# Fitting a helical minibinder to the strands of an Ig-like domain

A binder that covers the face of a β-sheet has to displace water from both nonpolar side chains and polar groups, while fitting against the loops at the rim. Here that surface belongs to an Ig-like domain of human V-set and immunoglobulin domain-containing protein 10-like 2, and the binder is a 93-residue helical miniprotein. All structures and binding verdicts below are computed, and none has been checked by experiment.

Target sequence: PALAPPALCTVMLWEPLGRPTCWSTATMGDQFIMLSCEWPGGEPPATLGWLDEQQQPLGGSSSSMAVHLLQAQEDLAGREFTCRGTHLLRTPDPHCHLQLE

Starting binder: GGMSRARLKRRLQILSLIVMLLQLAVGRVPDQSETPAVQRRILRKLRGLLDQLEQQGSPAVREFVREVRQEVEENRDETIAIMRRIQRARRAQ

Folding the sequences together gives this model.
Amino acid sequence: PALAPPALCTVMLWEPLGRPTCWSTATMGDQFIMLSCEWPGGEPPATLGWLDEQQQPLGGSSSSMAVHLLQAQEDLAGREFTCRGTHLLRTPDPHCHLQLE
Amino acid sequence: GGMSRARLKRRLQILSLIVMLLQLAVGRVPDQSETPAVQRRILRKLRGLLDQLEQQGSPAVREFVREVRQEVEENRDETIAIMRRIQRARRAQ
């Protein structure tokens, strides 16, 4: 068609709230450690993913919330993990760093 | 009769994790007074988190996720019935 309504050409996008936040939680009687990361509020929603100390992905990407479950082991103490957030309106990509006890 | 203490302990641990995951994903647990459609919508969010945990998880994590799915899918009404009690117990510390 030669003409389109102006409303069809408008896309409302906005960035997520603040920055990603992350934490760890012992669960299943301390058998596992769950890494949790959230970055809500964006349109489209942000994409989050967990990375190991070598900045390699630990699992798939997810919208607004990312979780990863680690089997508790003595060699986890002191290890660092990073939650990386991506959003088309936020550059450079923010990170949340987490060091296990 | 009934369930052994070890099996009951394992089940309660699984249910406690389910409550934690729902609090992370939705901020609440489903309730028996809600319609099945509302209950299913909330539980769908749990399934999304379980999918995340299963991807690239260790064999132990994948086996655990299978147990969680089985609990929710095969015992749904019973699971929903006790989630509120578990949530309250967790908040009381």
């Amino acid at each position: 068609p030669a003409l389109a309504p102006p409303a069809l050409c408008t896309v409302m996008l906005w960035e997520p709230l603040g920055r990603p936040t992350c934490w760890s939680t012992a669960t299943m009687g301390d058998q596992f450690i769950m890494l949790s990361c959230e970055w809500p509020g964006g349109e489209p929603p942000a994409t989050l993913g967990w990375l190991d100390e070598q900045q390699q992905p630990l699992g798939g990407s997810s919208s607004s919330m990312a979780v990863h479950l680690l089997q508790a082991q003595e060699d986890l103490a002191g290890r660092e993990f990073t939650c990386r957030g991506t959003h088309l309106l936020r550059t450079p990509d923010p990170h949340c760093h987490l060091q296990l006890e | 009769g009934g369930m052994s203490r070890a099996r009951l302990k394992r089940r309660l641990q699984i249910l406690s994790l389910i409550v934690m995951l729902l609090q992370l994903a939705v901020g609440r647990v489903p309730d028996q007074s809600e319609t099945p459609a509302v209950q299913r919508r909330i539980l769908r969010k749990l399934r999304g988190l379980l999918d995340q945990l299963e991807q690239q998880g260790s064999p132990a994590v994948r086996e655990f996720v299978r147990e969680v799915r089985q609990e929710v899918e095969e015992n749904r009404d019973e699971t929903i019935a006790i989630m509120r009690r578990i949530q309250r117990a967790r908040r009381a510390q």

Each design is made from the best one so far, called the reference, and compared with it. Changes are always in the binder.

## 1. Leucine 24 to glutamate

Changing leucine 24 to glutamate is disfavored by the calculation. In helix 1, Leu24 rests against target Trp23 and Met65, nonpolar neighbors that would probably compensate a carboxylate poorly for lost water. The variant cannot be placed reliably on the target, so its contacts are unknown. The starting binder remains the reference.

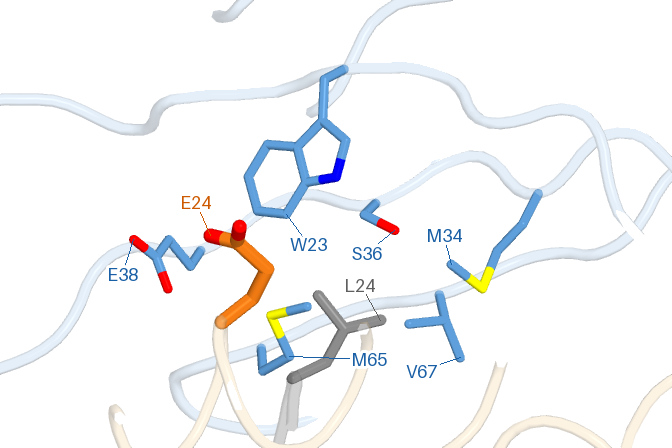
Leucine 24 to glutamate, with the old side chain gray, the new one orange and target residues, including Trp23 and Met65, blue. Dashes in these pictures mark polar contacts in a single prediction; the text follows the consensus of the predictions, so the two can differ.

## 2. Glutamine 56 to glycine

With glutamine 56 to glycine, computed binding goes up sharply. Gln56 in helix 2 lies against target Gly59, whereas glycine only grazes target Leu58, Gly59 and His68. Binder Leu49 also gains contact with target Met65. Removing the side chain may let the helix settle more comfortably beside this target loop. Gly56 is carried forward.

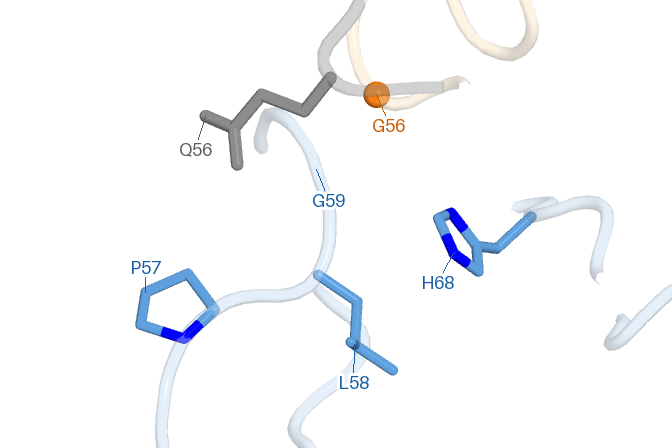
Glutamine 56 to glycine, beside target Leu58, Gly59 and His68.

## 3. Phenylalanine 64 to tyrosine

The design changing phenylalanine 64 to tyrosine is predicted to bind worse. This helix 3 ring keeps target Phe32 and Leu69 but loses Met28. In helix 1, Ile14 leaves target Met28, and Met20 replaces Leu17 against target Thr27. The added hydroxyl plausibly fits poorly in these nonpolar surroundings, and Phe64 stays.

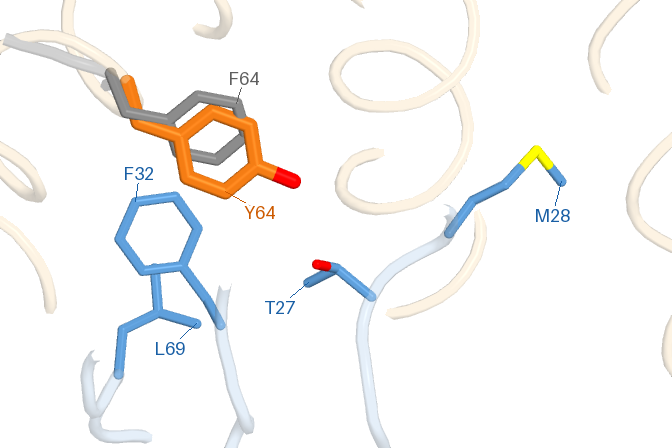
Phenylalanine 64 to tyrosine, with target Met28, Phe32 and Leu69.

## 4. Glycine 56 to lysine

Changing glycine 56 to lysine is strongly disfavored by the calculation. Lysine touches target Leu58 and hydrogen-bonds to the backbone of target Pro57. Other contacts appear too, but binder Arg10 and Ile14 lose target Met28, and binder Leu17 loses target Thr27. As with glutamine, a long side chain here seems to compromise the overall fit despite making local contacts. The reference keeps glycine.

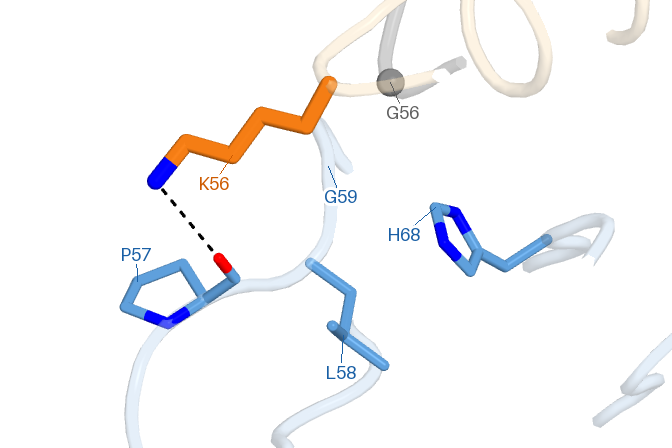
Glycine 56 to lysine, near target Pro57, Leu58 and Gly59.

## 5. Glutamine 13 to tyrosine and glutamine 52 to methionine

Together, glutamine 13 to tyrosine and glutamine 52 to methionine give a design far inferior by the score. Tyr13 in helix 1 retains target Met28 and adds Gly29. Met52 in helix 2 still lies against target Ser62, Ala66 and Val67, but glutamine's hydrogen bonds to Ser62 and the Val67 backbone are gone.

Methionine cannot replace an amide's hydrogen bonding, which makes it a likely culprit, although the pairing prevents assigning blame. Neither change is kept.

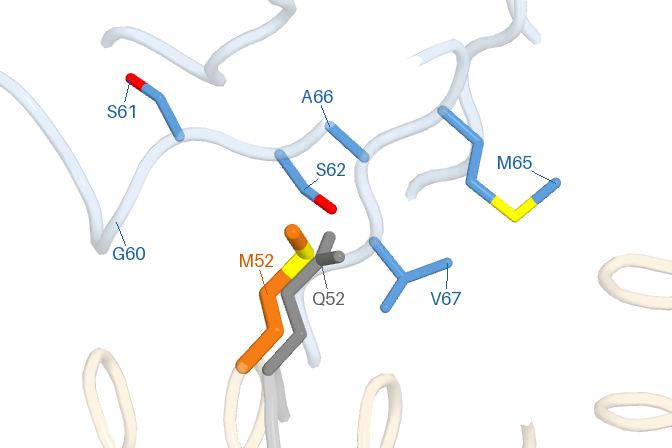
Glutamine 52 to methionine, with target Ser62, Ala66 and Val67.

## 6. Glutamine 55 to tyrosine

Computed binding is essentially unchanged by glutamine 55 to tyrosine. Gln55 in helix 2 just brushes target Gly60, while the ring lies against both Gly59 and Gly60 of that loop. Covering these glycines apparently adds little, and the reference stands.

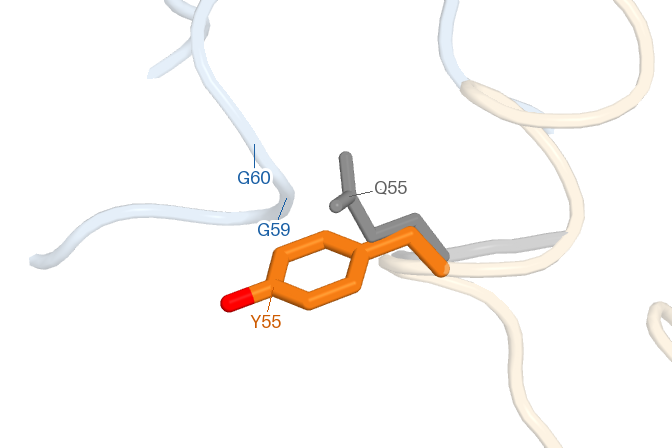
Glutamine 55 to tyrosine, beside target Gly59 and Gly60.

## 7. Arginine 28 to leucine

Changing arginine 28 to leucine is favored by the calculation. Arg28 in helix 1 has no lasting target partner, but leucine reaches target Met65, plausibly extending the nonpolar patch formed by binder Leu24.

Earlier in the helix, Leu12 takes over target Met28 from Arg10, Gln13 and Ile14, and Gln13 now hydrogen-bonds to target Gln31. The gain may therefore include a broader adjustment of the helix. This design becomes the reference.

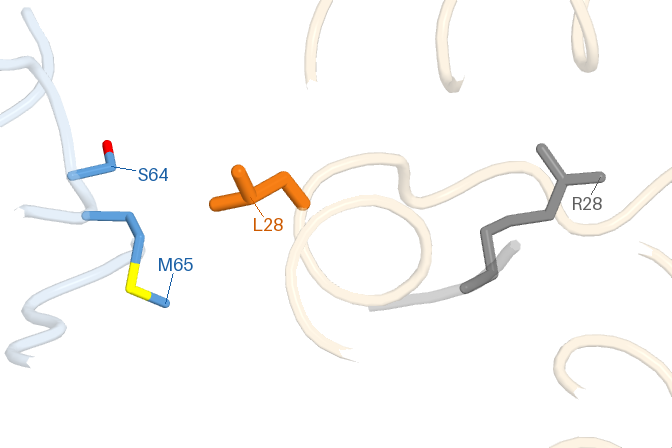
Arginine 28 to leucine, near target Ser64 and Met65, with the old binder overlaid on the new pose.

## 8. Leucine 21 to proline

On changing leucine 21 to proline, computed binding goes down steeply. Proline still touches target Met34, but binder Met20 loses target Thr25 and Thr27, and binder Leu17 moves from target Leu69 to Thr27. Proline lacks the backbone NH needed for helical hydrogen bonding, so it probably distorts helix 1 and misplaces its neighbors. Leu21 is retained.

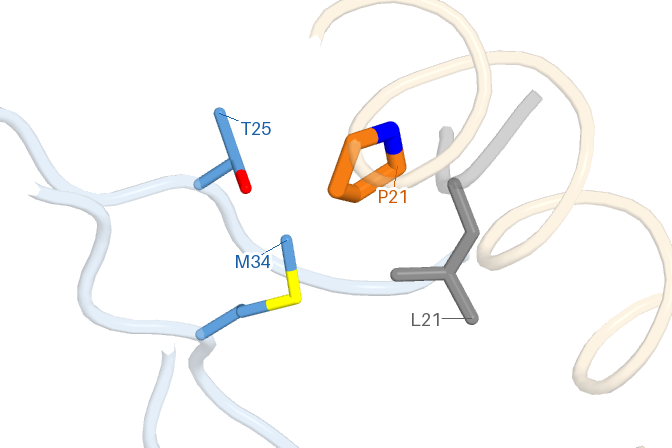
Leucine 21 to proline, near target Thr25 and Met34, with the old binder overlaid on the new pose.

## 9. Valine 61 to lysine

The design with valine 61 to lysine is predicted to bind much worse. Both side chains reach from helix 3 to target Phe32 and Leu69, so the likely cost is putting a long, charged residue against a hydrophobic patch. Binder Phe64 also loses target Leu69, and binder Leu24 loses target Met65. A new hydrogen bond from binder Gln55 to the target Gly60 backbone does not compensate, and valine stays.

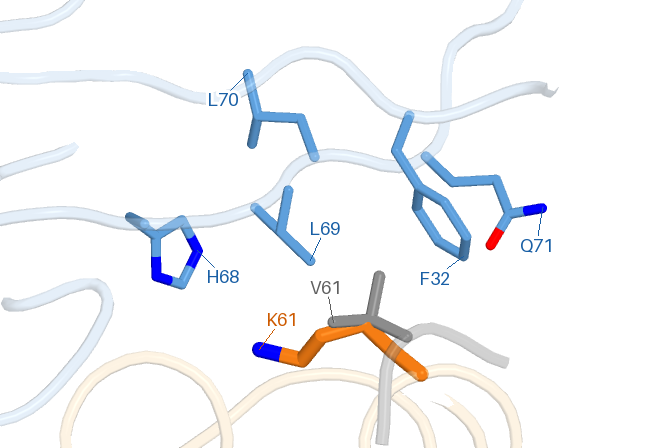
Valine 61 to lysine, with target Phe32, Leu69 and Leu70.

## 10. Asparagine 75 to histidine

The calculation is indifferent to changing asparagine 75 to histidine. This position sits in a binder loop, where neither residue makes sustained contact with the target. The change is not adopted.

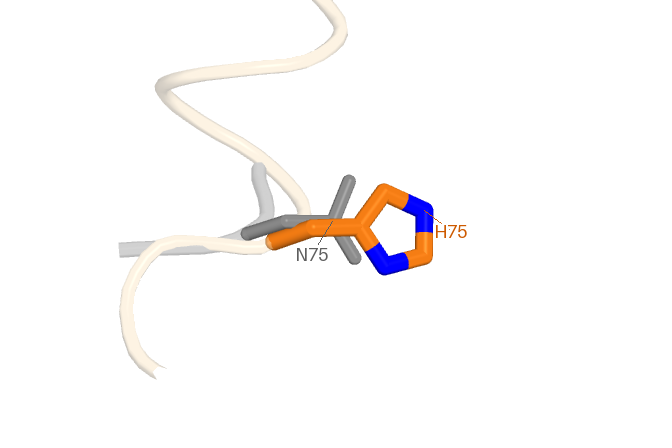
Asparagine 75 to histidine, with no target residue near enough to draw.

## 11. Leucine 28 to histidine

Changing leucine 28 to histidine leaves the design about level by the score. Histidine keeps the contact with target Met65 and adds a hydrogen bond to target Glu38. Meanwhile, binder Leu24 loses target Met65, and binder Gln52 loses its hydrogen bond to that residue's backbone. Gains and losses may cancel, and Leu28 remains in the reference.

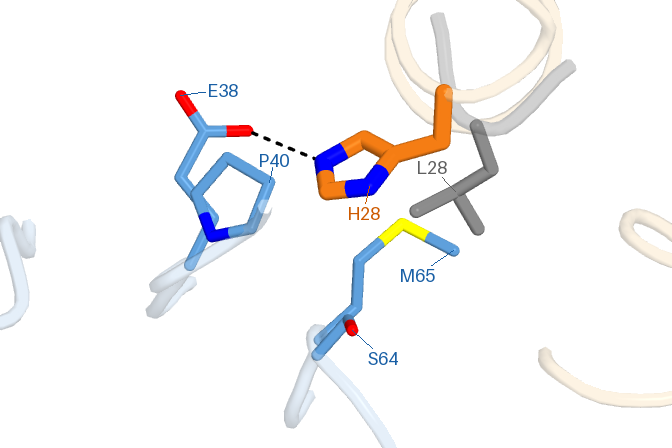
Leucine 28 to histidine, with target Glu38 and Met65.

## 12. Glutamine 13 to alanine and alanine 60 to threonine

Combining glutamine 13 to alanine with alanine 60 to threonine makes a design superior by the score. Ala13 gives up the hydrogen bond to target Gln31 and only skims that loop, while a backbone hydrogen bond now links binder Lys9 with target Gln31. In helix 3, Thr60 rests on target Gln71, which alanine hardly reaches, and Val61 gains target Leu70.

Less bulk at position 13, more contact at position 60, or both could be responsible. Both changes enter the reference.

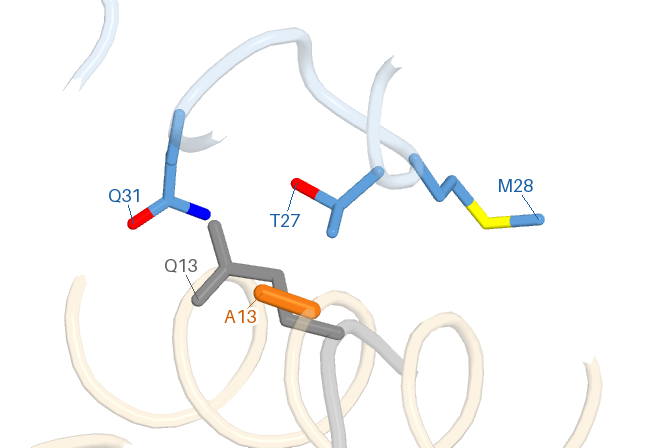
Glutamine 13 to alanine, beside target Thr27, Met28 and Gln31.

## 13. Glutamine 55 to alanine

With glutamine 55 to alanine, computed binding holds steady. Neither residue engages the target consistently in this background. Taken with the tyrosine result, this suggests that side-chain size matters little here. Gln55 stays.

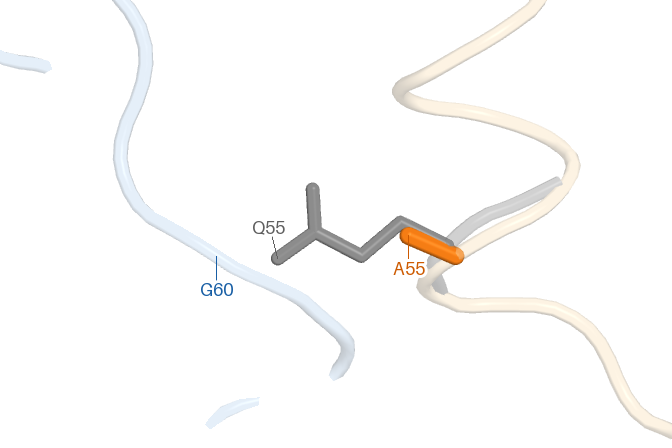
Glutamine 55 to alanine, near target Gly60.

## 14. Leucine 28 to phenylalanine

The design changing leucine 28 to phenylalanine is predicted to bind about equally well. The ring meets target Met65 as leucine does, and binder Leu24 gains target Trp23. Leucine, histidine and phenylalanine all reach that methionine and fare similarly, so covering it may matter more than the exact shape used. The reference is unchanged.

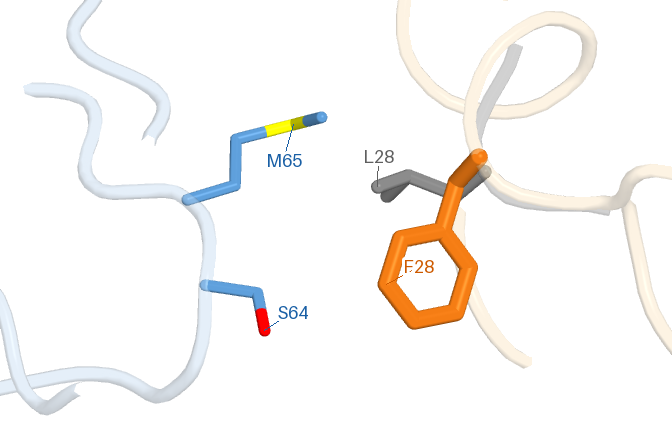
Leucine 28 to phenylalanine, with target Ser64 and Met65.

## 15. Valine 61 to isoleucine

Changing valine 61 to isoleucine is neither favored nor disfavored by the calculation. Isoleucine keeps target Phe32, Leu69 and Leu70 and picks up Gln71, which binder Thr60 in turn loses. Unlike lysine, it preserves the branched, nonpolar character of the position, which probably explains the tolerance. Val61 is kept.

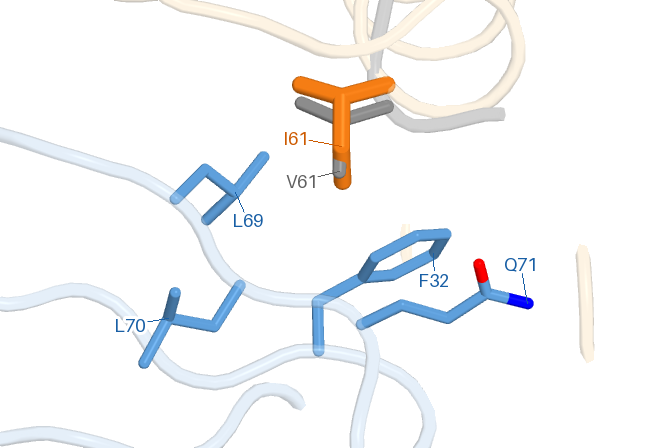
Valine 61 to isoleucine, with target Phe32, Leu69, Leu70 and Gln71.

## 16. Threonine 60 to alanine and arginine 76 to valine

Pairing threonine 60 to alanine with arginine 76 to valine leaves computed binding about where it is. Ala60 loses most of the contact with target Gln71, and position 76 in helix 4 has no stable target contact with either residue.

Threonine thus looks dispensable, which points toward Ala13 as the useful change in design 12. That remains an inference, since Val76 could mask a loss. Neither change is carried forward.

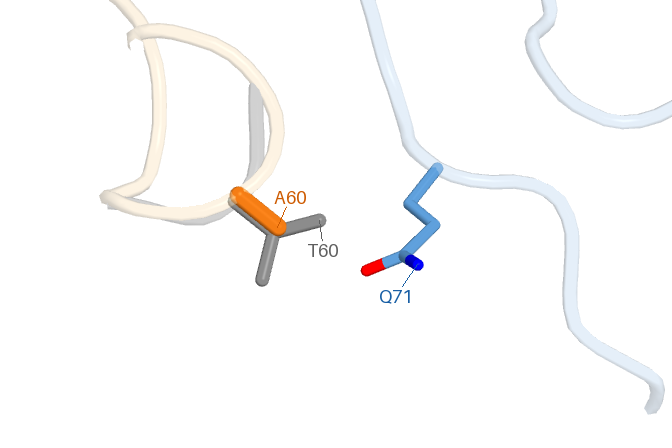
Threonine 60 to alanine, beside target Gln71.

## 17. Alanine 13 to tyrosine and methionine 20 to threonine

The combination of alanine 13 to tyrosine and methionine 20 to threonine is inferior by the score. Tyr13 lies against target Met28 and Gln31, while the links from binder Lys9 to target Gln31 and from binder Leu12 to target Met28 disappear. Thr20 keeps target Thr27 and Met34 but no longer reaches Thr25. Both it and binder Ser16 gain hydrogen bonds to target Thr27.

Crowding at position 13 or reduced nonpolar coverage at position 20 could outweigh those bonds. Both designs containing Tyr13 lose, but neither tests it alone. The reference stands.

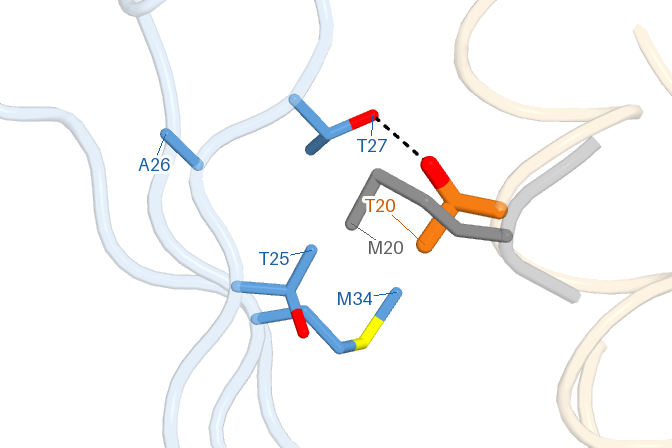
Methionine 20 to threonine, with target Thr25, Thr27 and Met34.

## What the predictions favor

The best overall is design 12, which is predicted to bind far better than the start, with a confidently modelled interface. It carries glutamine 13 to alanine, arginine 28 to leucine, glutamine 56 to glycine and alanine 60 to threonine.

Final binder: GGMSRARLKRRLAILSLIVMLLQLAVGLVPDQSETPAVQRRILRKLRGLLDQLEQGGSPTVREFVREVRQEVEENRDETIAIMRRIQRARRAQ

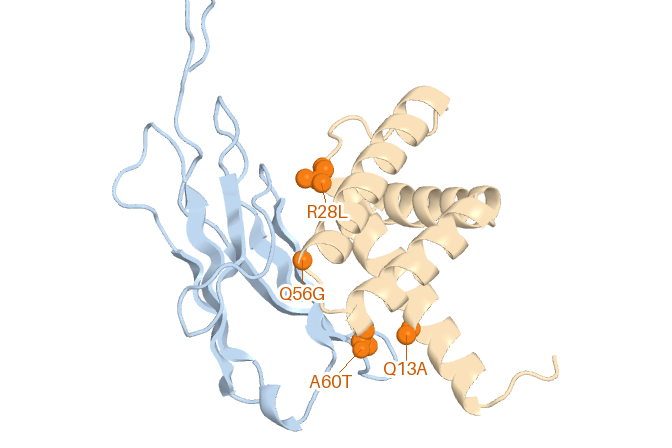
The final complex, with the target pale blue, the binder pale orange and side chains that differ from the start as orange spheres.

The predictions favor a largely nonpolar face against the target's strands. On helix 1, Met20 and Leu21 cover target Met34, while Leu24 and Leu28 cover target Met65, with histidine or phenylalanine also acceptable at position 28. Helix 3 suits target Phe32 and Leu69 with valine or isoleucine at 61 and phenylalanine at 64. Binder Leu17, Leu49 and Leu53 complete the modelled face, though none is varied.

Polar contacts have a place within that face: binder Gln52 hydrogen-bonds to target Ser62 and the strand backbone, and its amide looks worth preserving. Beside the target's loops, the predictions favor small residues, clearly glycine at binder position 56 and more tentatively alanine at 13. Binder positions 55 and 75 tolerate the changes tried, as do 60 and 76 when changed together.

The calculations argue against glutamate at binder position 24, lysine at 61, tyrosine at 64, proline within helix 1 and long side chains at 56, even where such a change adds a hydrogen bond.